Designing a minibinder against the amidohydrolase RutB

The target is peroxyureidoacrylate/ureidoacrylate amidohydrolase RutB from Actinomycetes: MTPAVVVIDVQNDFCHPRGVFAGAGLVVDDLDGLVANINTLVARAREQDVPVVWVTMEWADDAEVGLLASRSPFLATAGLRAGTWGCEPVDGLDVRPADRFVRKTRFSSFHRTGLEATLTELGADTLVVAGVRTDFCVESTVRDAFFRDYRAVVVRDAVAGYFPDLHENSLRVMGTVFARIAGTASEALPLPVGGAG

The starting binder has 79 residues: SLWDRDLDTAEDYREAAREFIELKRELGGDPQYQFFLAGLTYFFNQLKKVPPGSPEARALFEKLREIHRALLEEHRARQ

A model of the two together, with the target as the first chain:
Amino acid sequence: MTPAVVVIDVQNDFCHPRGVFAGAGLVVDDLDGLVANINTLVARAREQDVPVVWVTMEWADDAEVGLLASRSPFLATAGLRAGTWGCEPVDGLDVRPADRFVRKTRFSSFHRTGLEATLTELGADTLVVAGVRTDFCVESTVRDAFFRDYRAVVVRDAVAGYFPDLHENSLRVMGTVFARIAGTASEALPLPVGGAG
Amino acid sequence: SLWDRDLDTAEDYREAAREFIELKRELGGDPQYQFFLAGLTYFFNQLKKVPPGSPEARALFEKLREIHRALLEEHRARQ
């Protein structure tokens, strides 16, 4: 099994107290702890020559928001617009120029993106997943990875959501068949050797 | 109702905010209303930053009215 770390949507609009989602009452409870845990995972990945892929969500204009604009009216005119501070990764993430970068406009990191092509170039067959929001972009990506015959590991202390019950339910659902749920970075990497079957 | 007429004073906006607090208390436990309630929260927070009766305040309240109408329609459809 050949891993790649995929960090999803850890951006100012989703996570920062001054971002658009916090302004709508959707708050990441312990952002500093989340950043520290993601950086621990990324450091383990670098020690093991495991590539890191940063996924960000953004829209070029109001029309690119799509159907979500009708279901979430504040996003129809605000948030995640290309070139804004809201689209930037949260300060303190260990992002490096040699890392891989994927931009998306929908919840799944696979939907109309270069993610699958990037994973093929890296020779990866397993995603080690961190980021936000557990029950939306993370779960959508994990489900799409499963449909493409990727293995997935979700790092529990490196994912976050806005609602504890939806977050925990999402982890339970993903853990049934879609992914292995690792508690921490040390449980996620290195991948288990016994997978040779 | 309050949502069906022009609101131009700080007291009008405070009354609308009180009705929103009631809605959030009633519906906030159901994930289906999550994005409607988030939208109302966002635009009420923006409304607090502008003078009552200003063009900006009126534009923001039009957004609030649209979301509130959509929320009530969604709630009614589930009765």
């Amino acid at each position: 099994m050949t891993p790649a770390v995929v960090v999803i949507d850890v951006q100012n609009d989703f996570c920062h107290p001054r971002g658009v989602f916090a302004g709508a009452g959707l708050v990441v409870d312990d952002l500093d702890g989340l950043v520290a845990n993601i950086n621990t995972l990324v450091a383990r990945a670098r020690e093991q020559d495991v590539p890191v892929v940063w996924v960000t969500m953004e829209w070029a204009d109001d029309a690119e928001v799509g159907l979500l604009a009708s279901r979430s009216p504040f996003l129809a005119t605000a948030g995640l617009r290309a070139g804004t501070w809201g689209c930037e990764p949260v300060d303190g993430l260990d992002v490096r120029p040699a890392d891989r970068f994927v931009r998306k406009t929908r919840f799944s990191s696979f939907h109309r993106t270069g993610l699958e092509a990037t994973l093929t170039e890296l020779g990866a067959d397993t995603l080690v997943v961190a980021g936000v929001r557990t029950d939306f972009c993370v779960e959508s990506t994990v489900r799409d990875a499963f449909f493409r015959d990727y293995r997935a590991v979700v790092v529990r202390d490196a994912v976050a959501g806005y609602f504890p019950d939806l977050h925990e339910n999402s982890l339970r659902v993903m853990g049934t068949v879609f992914a292995r749920i690792a508690g921490t970075a040390s449980e996620a990497l290195p991948l288990p050797v016994g997978g040779a079957g | 109702s309050l949502w069906d007429r022009d609101l131009d004073t700080a007291e009008d906006y405070r009354e609308a905010a009180r009705e929103f607090i009631e809605l959030k208390r009633e519906l906030g436990g159901d994930p289906q209303y999550q994005f409607f309630l988030a939208g109302l929260t966002y635009f009420f927070n923006q409304l607090k930053k502008v003078p009552p009766g200003s063009p900006e305040a009126r534009a923001l309240f039009e957004k609030l009215r649209e979301i509130h109408r959509a929320l009530l329609e969604e709630h009614r459809a589930r009765q």

The site on RutB combines nonpolar side chains, including Ala24, Leu26, Pro73, Phe74, Phe136 and Phe163, with polar groups such as Ser72, Arg133 and the backbone of Gly23. The binder meets it mainly through helix 2, with some help from helix 3. All structures and binding outcomes described here are computed predictions, not measurements. Each variant is made from, and compared with, the best design so far, called the parent sequence.

Q: In binder helix 2, Gln32 has no steady target contact, while Tyr42 rests against the target's Ala24, Phe74 and Ala78. Is Gln32Tyr/Tyr42Val predicted to bind more strongly than the parent sequence?

A: No, it is predicted to be weaker. Tyr32 finds no steady partner, and Val42 keeps Ala24 and Phe74 but loses Ala78. The binder's Ala38 and Asn45 also lose contact with target Leu26 and Gly23, respectively. Valine's shorter reach may be responsible, though the swaps are not separated.

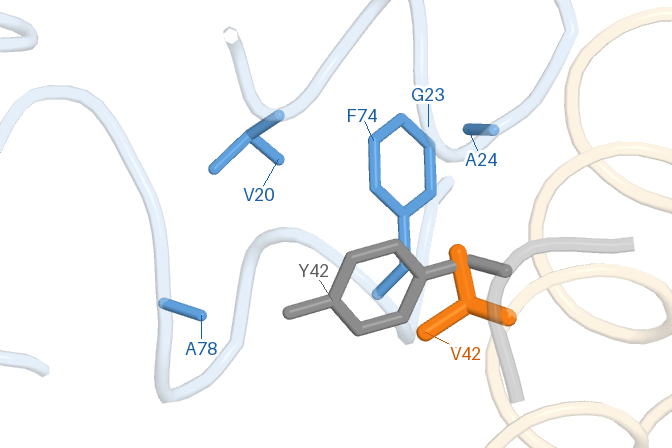
Tyr42Val near target Ala24, Phe74 and Ala78, with the old side chain gray, the new one orange and target residues blue. Only one of the repeated predictions is pictured each time, with dashes for its possible hydrogen bonds; the text counts only contacts that most of the models share.

Q: Binder Ala38, in helix 2, sits against target Leu26 and Phe74. Does Ala38Val disrupt association?

A: Yes, predicted association is severely disrupted, and the binder can no longer be placed reliably. There is probably too little room here for a branched side chain.

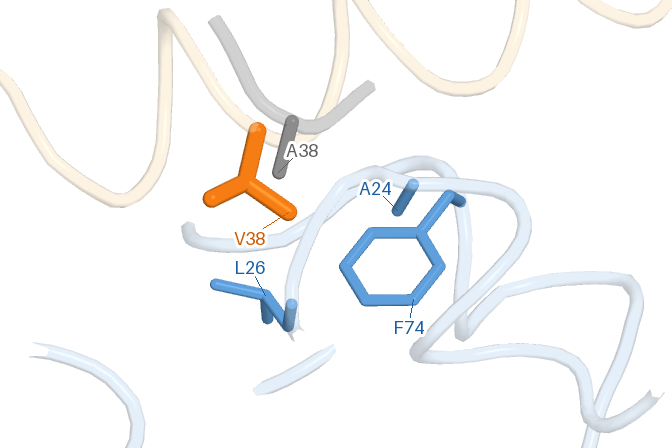
Ala38Val beside target Ala24, Leu26 and Phe74.

Q: Binder Gln34, in helix 2, hydrogen-bonds to target Arg133 and touches Phe163, while binder Ala70, in helix 3, has no steady contact. If we make Gln34His/Ala70Arg, do we lose affinity?

A: No, we gain predicted affinity, and this becomes the parent sequence. His34 keeps Phe163 but gives up the Arg133 bond, while Arg70 hydrogen-bonds to the backbone of target Ser70. Arginine's reach may help, but either swap could account for the gain.

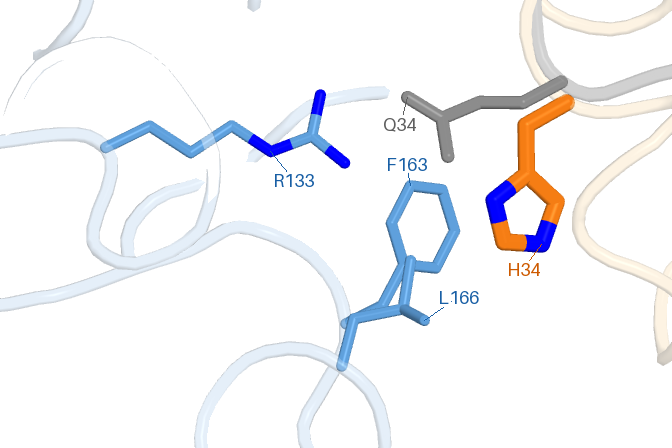
Gln34His with target Arg133, Phe163 and Leu166.

Q: In binder helix 2, Phe35 lies against target Ser72 and Phe136, and Ala38 against target Leu26 and Phe74. What's the binding outcome of Phe35Leu/Ala38Val?

A: A large predicted reduction, with no dependable bound arrangement. Ala38Val is very damaging alone, so this says little about leucine at position 35.

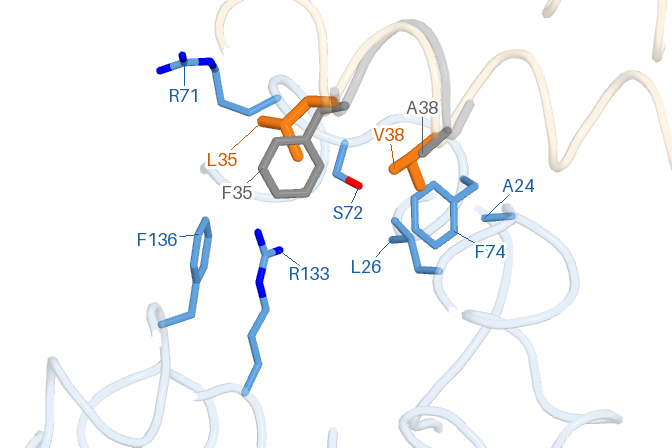
Phe35Leu/Ala38Val laid onto the parent's pose, near target Leu26, Ser72, Phe74 and Phe136.

Q: Binder Phe35 touches target Ser72 and Phe136, and Phe43, farther along helix 2, covers target Pro73 and Phe74. Is Phe35Ile/Phe43Asp expected to be a stronger binder than the parent sequence?

A: No, it is expected to be far weaker, and its placement is uncertain. Putting a carboxylate against nonpolar rings is plausibly costly, although isoleucine may contribute too.

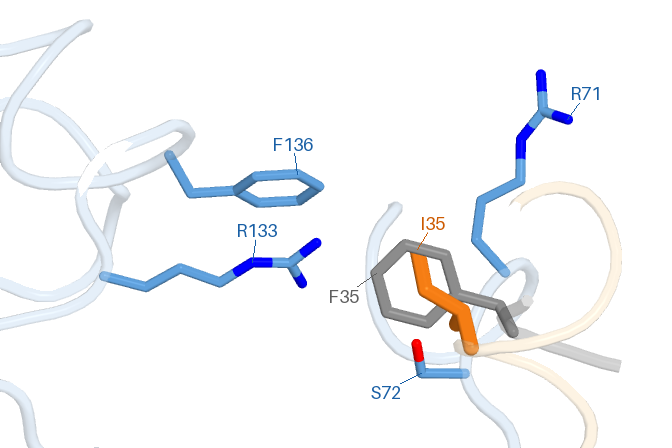
Phe35Ile with target Ser72, Arg133 and Phe136.

Q: Binder Tyr42 spans target Ala24, Phe74 and Ala78. Does Tyr42Ile disrupt association?

A: Yes, modelled association is badly disrupted, leaving no trustworthy complex. Together with the valine variant, this suggests that a compact, branched side chain cannot cover the surface that the tyrosine ring does. Why isoleucine fares worse than valine is unclear.

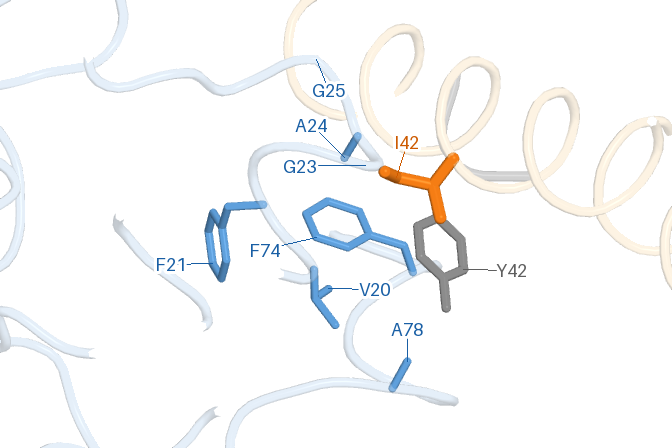
Tyr42Ile overlaid on the parent's pose, with target Val20, Ala24, Phe74 and Ala78.

Q: Binder Ala38 meets target Leu26 and Phe74, and binder Phe43 meets target Pro73 and Phe74. If we make Ala38Tyr/Phe43Ser, do we lose affinity?

A: Yes, predicted affinity falls sharply, and no clear binding mode emerges. Tyrosine may crowd a tight spot while serine removes nonpolar coverage, and either could suffice.

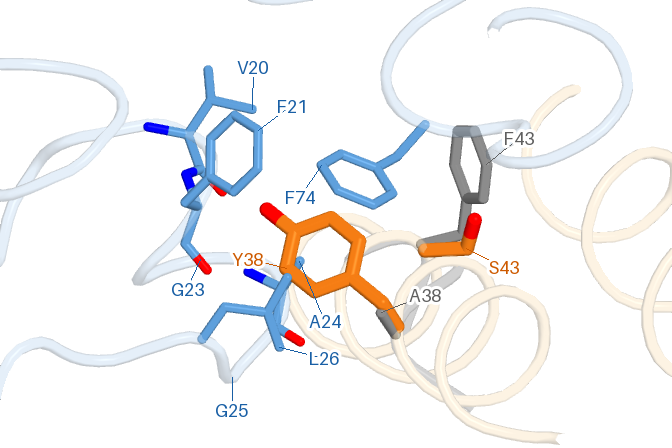
Ala38Tyr/Phe43Ser laid onto the parent's pose, near target Ala24, Leu26 and Phe74.

Q: Binder Gly39, in helix 2, only grazes target Phe74. What's the binding outcome of Gly39Ser?

A: A predicted improvement, so the swap joins the parent sequence. Ser39 nestles against target Pro73 and Phe74 and hydrogen-bonds to the Phe74 backbone. It appears to fill a small gap while giving a backbone group a polar partner. Replacing flexible glycine may also steady the helix.

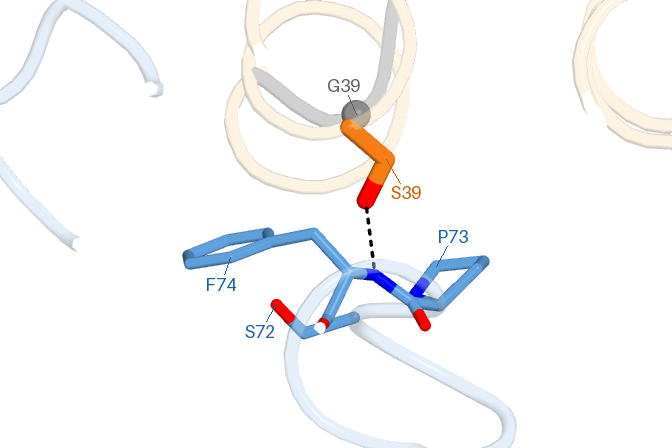
Gly39Ser beside target Ser72, Pro73 and Phe74.

Q: The binder's Phe36, in helix 2, and Ile67, in helix 3, both lean on target Pro73. Is Phe36Tyr/Ile67Thr a stronger predicted binder than the parent sequence?

A: No, it is computed to be about equivalent, and the parent sequence stays. Tyr36 has no steady contact and Thr67 only brushes Pro73, while binder Phe43 picks up contact with that proline, perhaps offsetting the losses.

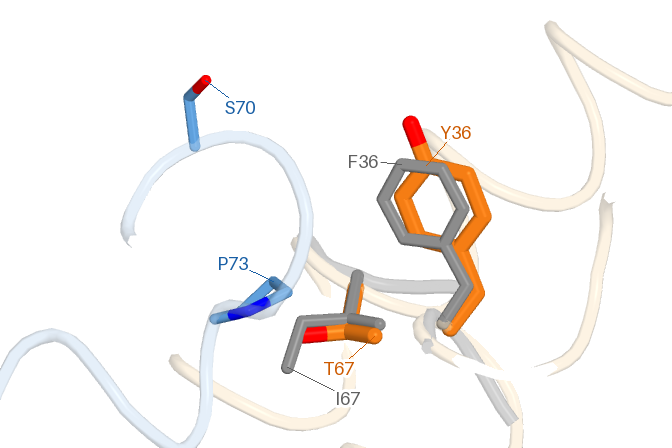
Phe36Tyr/Ile67Thr with target Ser70 and Pro73.

Q: In the current parent sequence, Ala38 touches target Leu26 and Phe43 touches target Phe74. Does Ala38Asn/Phe43Trp disrupt association?

A: Yes, predicted association is greatly disrupted, with no reliable placement. Both swaps add bulk, so crowding is a reasonable guess, and asparagine also brings a polar amide next to a leucine.

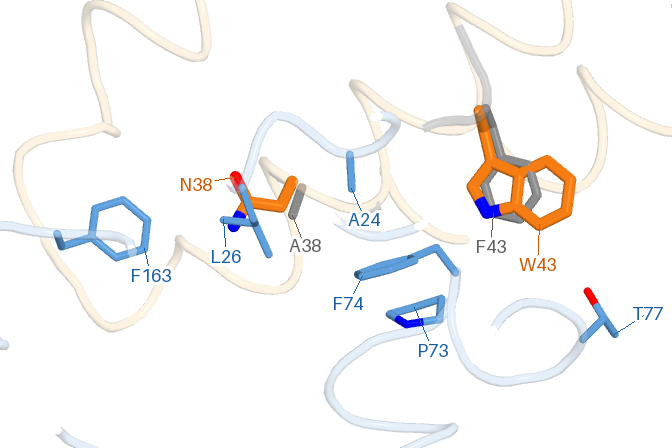
Ala38Asn/Phe43Trp overlaid on the parent's pose, near target Leu26, Pro73, Phe74 and Thr77.

Q: Binder Phe35 rests on target Ser72 and Phe136, and binder Ile67 on target Pro73. If we make Phe35Glu/Ile67Thr, do we lose affinity?

A: No, we gain it in the prediction, and both swaps enter the parent sequence. Glu35 loses Phe136 but stays against Ser72, hydrogen-bonds to it, and forms a salt bridge with target Arg133. Thr67 only skims Pro73. Elsewhere, binder Phe43 gains contact with Pro73, and binder Lys63 hydrogen-bonds to target Thr77. Glutamate's match to its polar neighbors is a plausible explanation, though neither swap is tested alone.

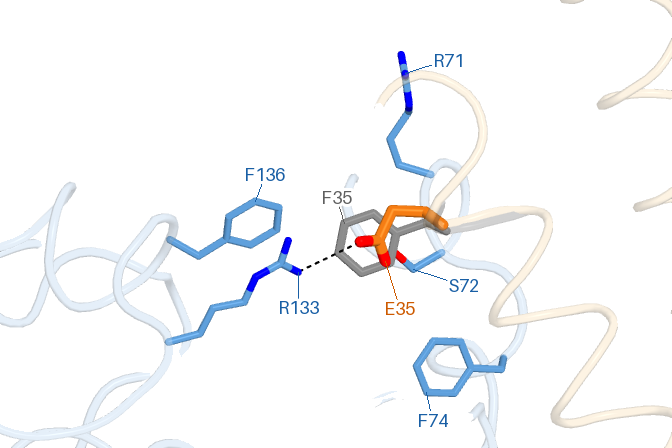
Phe35Glu with target Ser72, Arg133 and Phe136.

Q: Binder Phe43 now lies across target Pro73 and Phe74. What's the binding outcome of Phe43Leu?

A: A reduction in predicted binding. Leu43 holds no steady target contact, and the bond from binder Lys63 to target Thr77 disappears, although binder Ala38 gains contact with Phe74. Being nonpolar seems insufficient here without the reach and flat face of the phenyl ring.

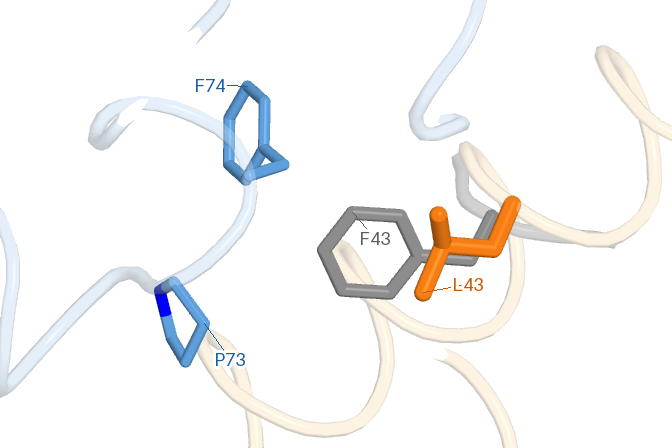
Phe43Leu beside target Pro73 and Phe74.

Q: Binder Glu35 bonds with target Ser72 and Arg133, and binder Ala38 touches target Leu26. Is Glu35Asp/Ala38Phe expected to bind more strongly than the parent sequence?

A: No, it is predicted to be much weaker, with no convincing bound structure. A ring at position 38 probably clashes, in keeping with the other enlargements there. Aspartate retains the charge on a shorter arm, but its own effect cannot be separated.

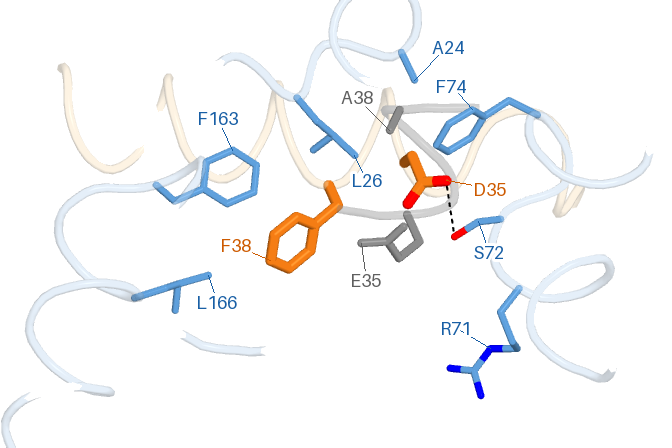
Glu35Asp/Ala38Phe near target Leu26, Ser72, Phe74 and Phe163.

Q: Binder Arg70 hydrogen-bonds to the backbone of target Ser70. Does Arg70Gln disrupt association?

A: No, modelled association is essentially unaffected, and the parent sequence keeps arginine. Gln70 makes only glancing contact with target Ser70 and Pro73, which suggests that the backbone hydrogen bond is dispensable.

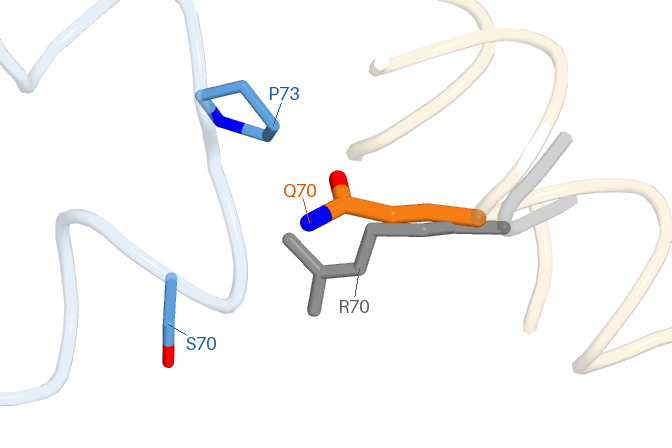
Arg70Gln with target Ser70 and Pro73.

Q: Binder Asn45, in helix 2, hydrogen-bonds to the backbone of target Gly23. If we make Asn45Asp, do we lose affinity?

A: Yes, computed affinity falls steeply, and the binder's position becomes uncertain. Asparagine can donate a hydrogen bond to a backbone carbonyl, whereas the similarly sized aspartate cannot. The swap probably removes that bond and leaves an unpaired charge at the interface.

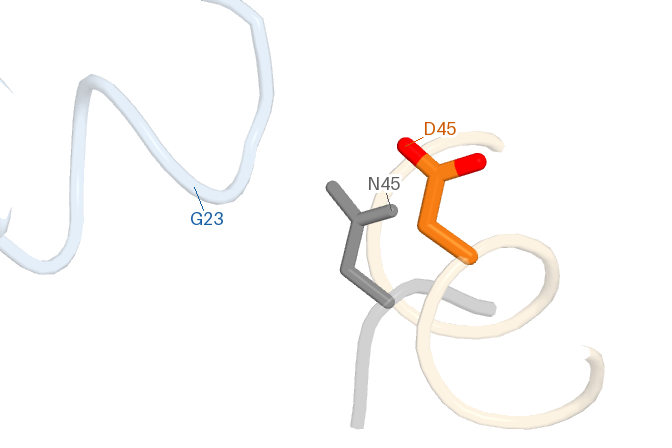
Asn45Asp beside target Gly23.

Q: Binder Arg70 still reaches from helix 3 to the backbone of target Ser70. What's the binding outcome of Arg70His?

A: A predicted reduction. His70 has no steady target contact, and binder Lys63 loses its bond to target Thr77. Since glutamine gives up the Ser70 bond without evident cost, a disturbance around helix 3 is a likelier cause than the loss of that bond alone.

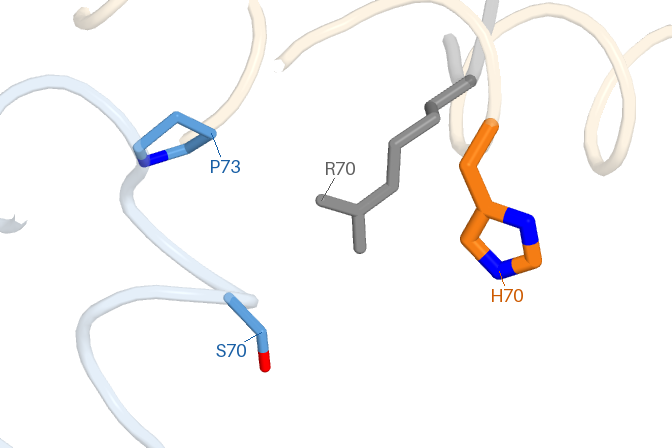
Arg70His with target Ser70 and Pro73.

Q: Binder Ser39 fits against target Pro73 and Phe74 and bonds to the latter's backbone, while binder Arg70 bonds to target Ser70. Is Ser39Ile/Arg70Phe a stronger predicted binder than the parent sequence?

A: No, it is modelled as far weaker, with no dependable fit to the target. Isoleucine lacks serine's hydroxyl and may overfill its space, though phenylalanine could share the blame.

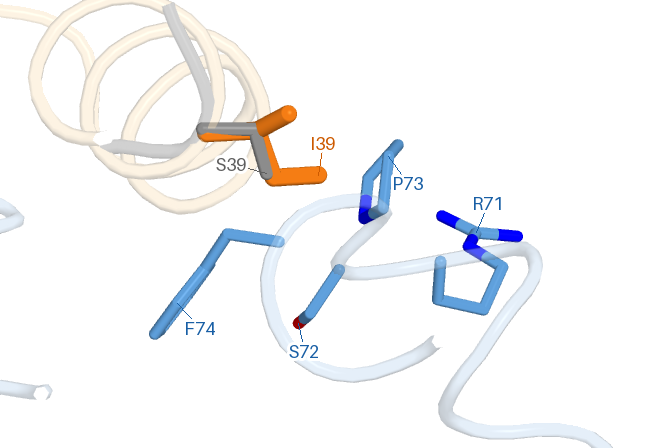
Ser39Ile laid onto the parent's pose, near target Ser72, Pro73 and Phe74.

The best design overall carries Gln34His/Phe35Glu/Gly39Ser/Ile67Thr/Ala70Arg. It is predicted to bind far better than the starting design, and its interface is modelled with confidence. Its sequence is: SLWDRDLDTAEDYREAAREFIELKRELGGDPQYHEFLASLTYFFNQLKKVPPGSPEARALFEKLRETHRRLLEEHRARQ

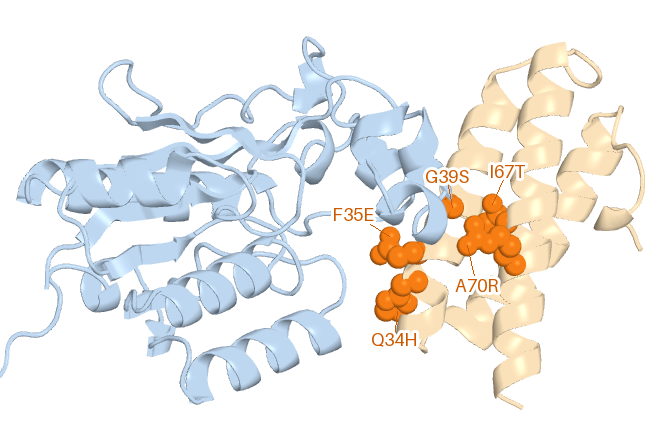
The final complex, with the target pale blue, the binder pale orange and side chains that differ from the start as orange spheres.

Against this site, the predictions favor a binder whose helix 2 carries the interface, with small residues at its center and aromatic rings just beyond. Alanine suits position 38, against target Leu26, and serine suits position 39, where it reaches the backbone of target Phe74. Binder Tyr42 covers target Val20, Gly23, Ala24, Phe74 and Ala78, while binder Phe43 covers target Pro73 and Phe74. On either side, the predictions favor matched polar groups: Asn45 for the backbone of target Gly23, and probably Glu35 for target Ser72 and Arg133.

The binder's Pro31, His34 and Phe36 add contacts with target Leu166, Phe163 and Pro73, respectively, though their separate worth is untested. Helix 3 appears to play a supporting part, with Lys63 bonding to target Thr77 and position 70 accepting arginine or glutamine more readily than histidine.

The predictions argue against enlarging binder Ala38, trading the rings at 42 and 43 for smaller side chains, or putting aspartate at 45. Bulk at position 39 also looks risky, although that evidence comes only from a paired swap.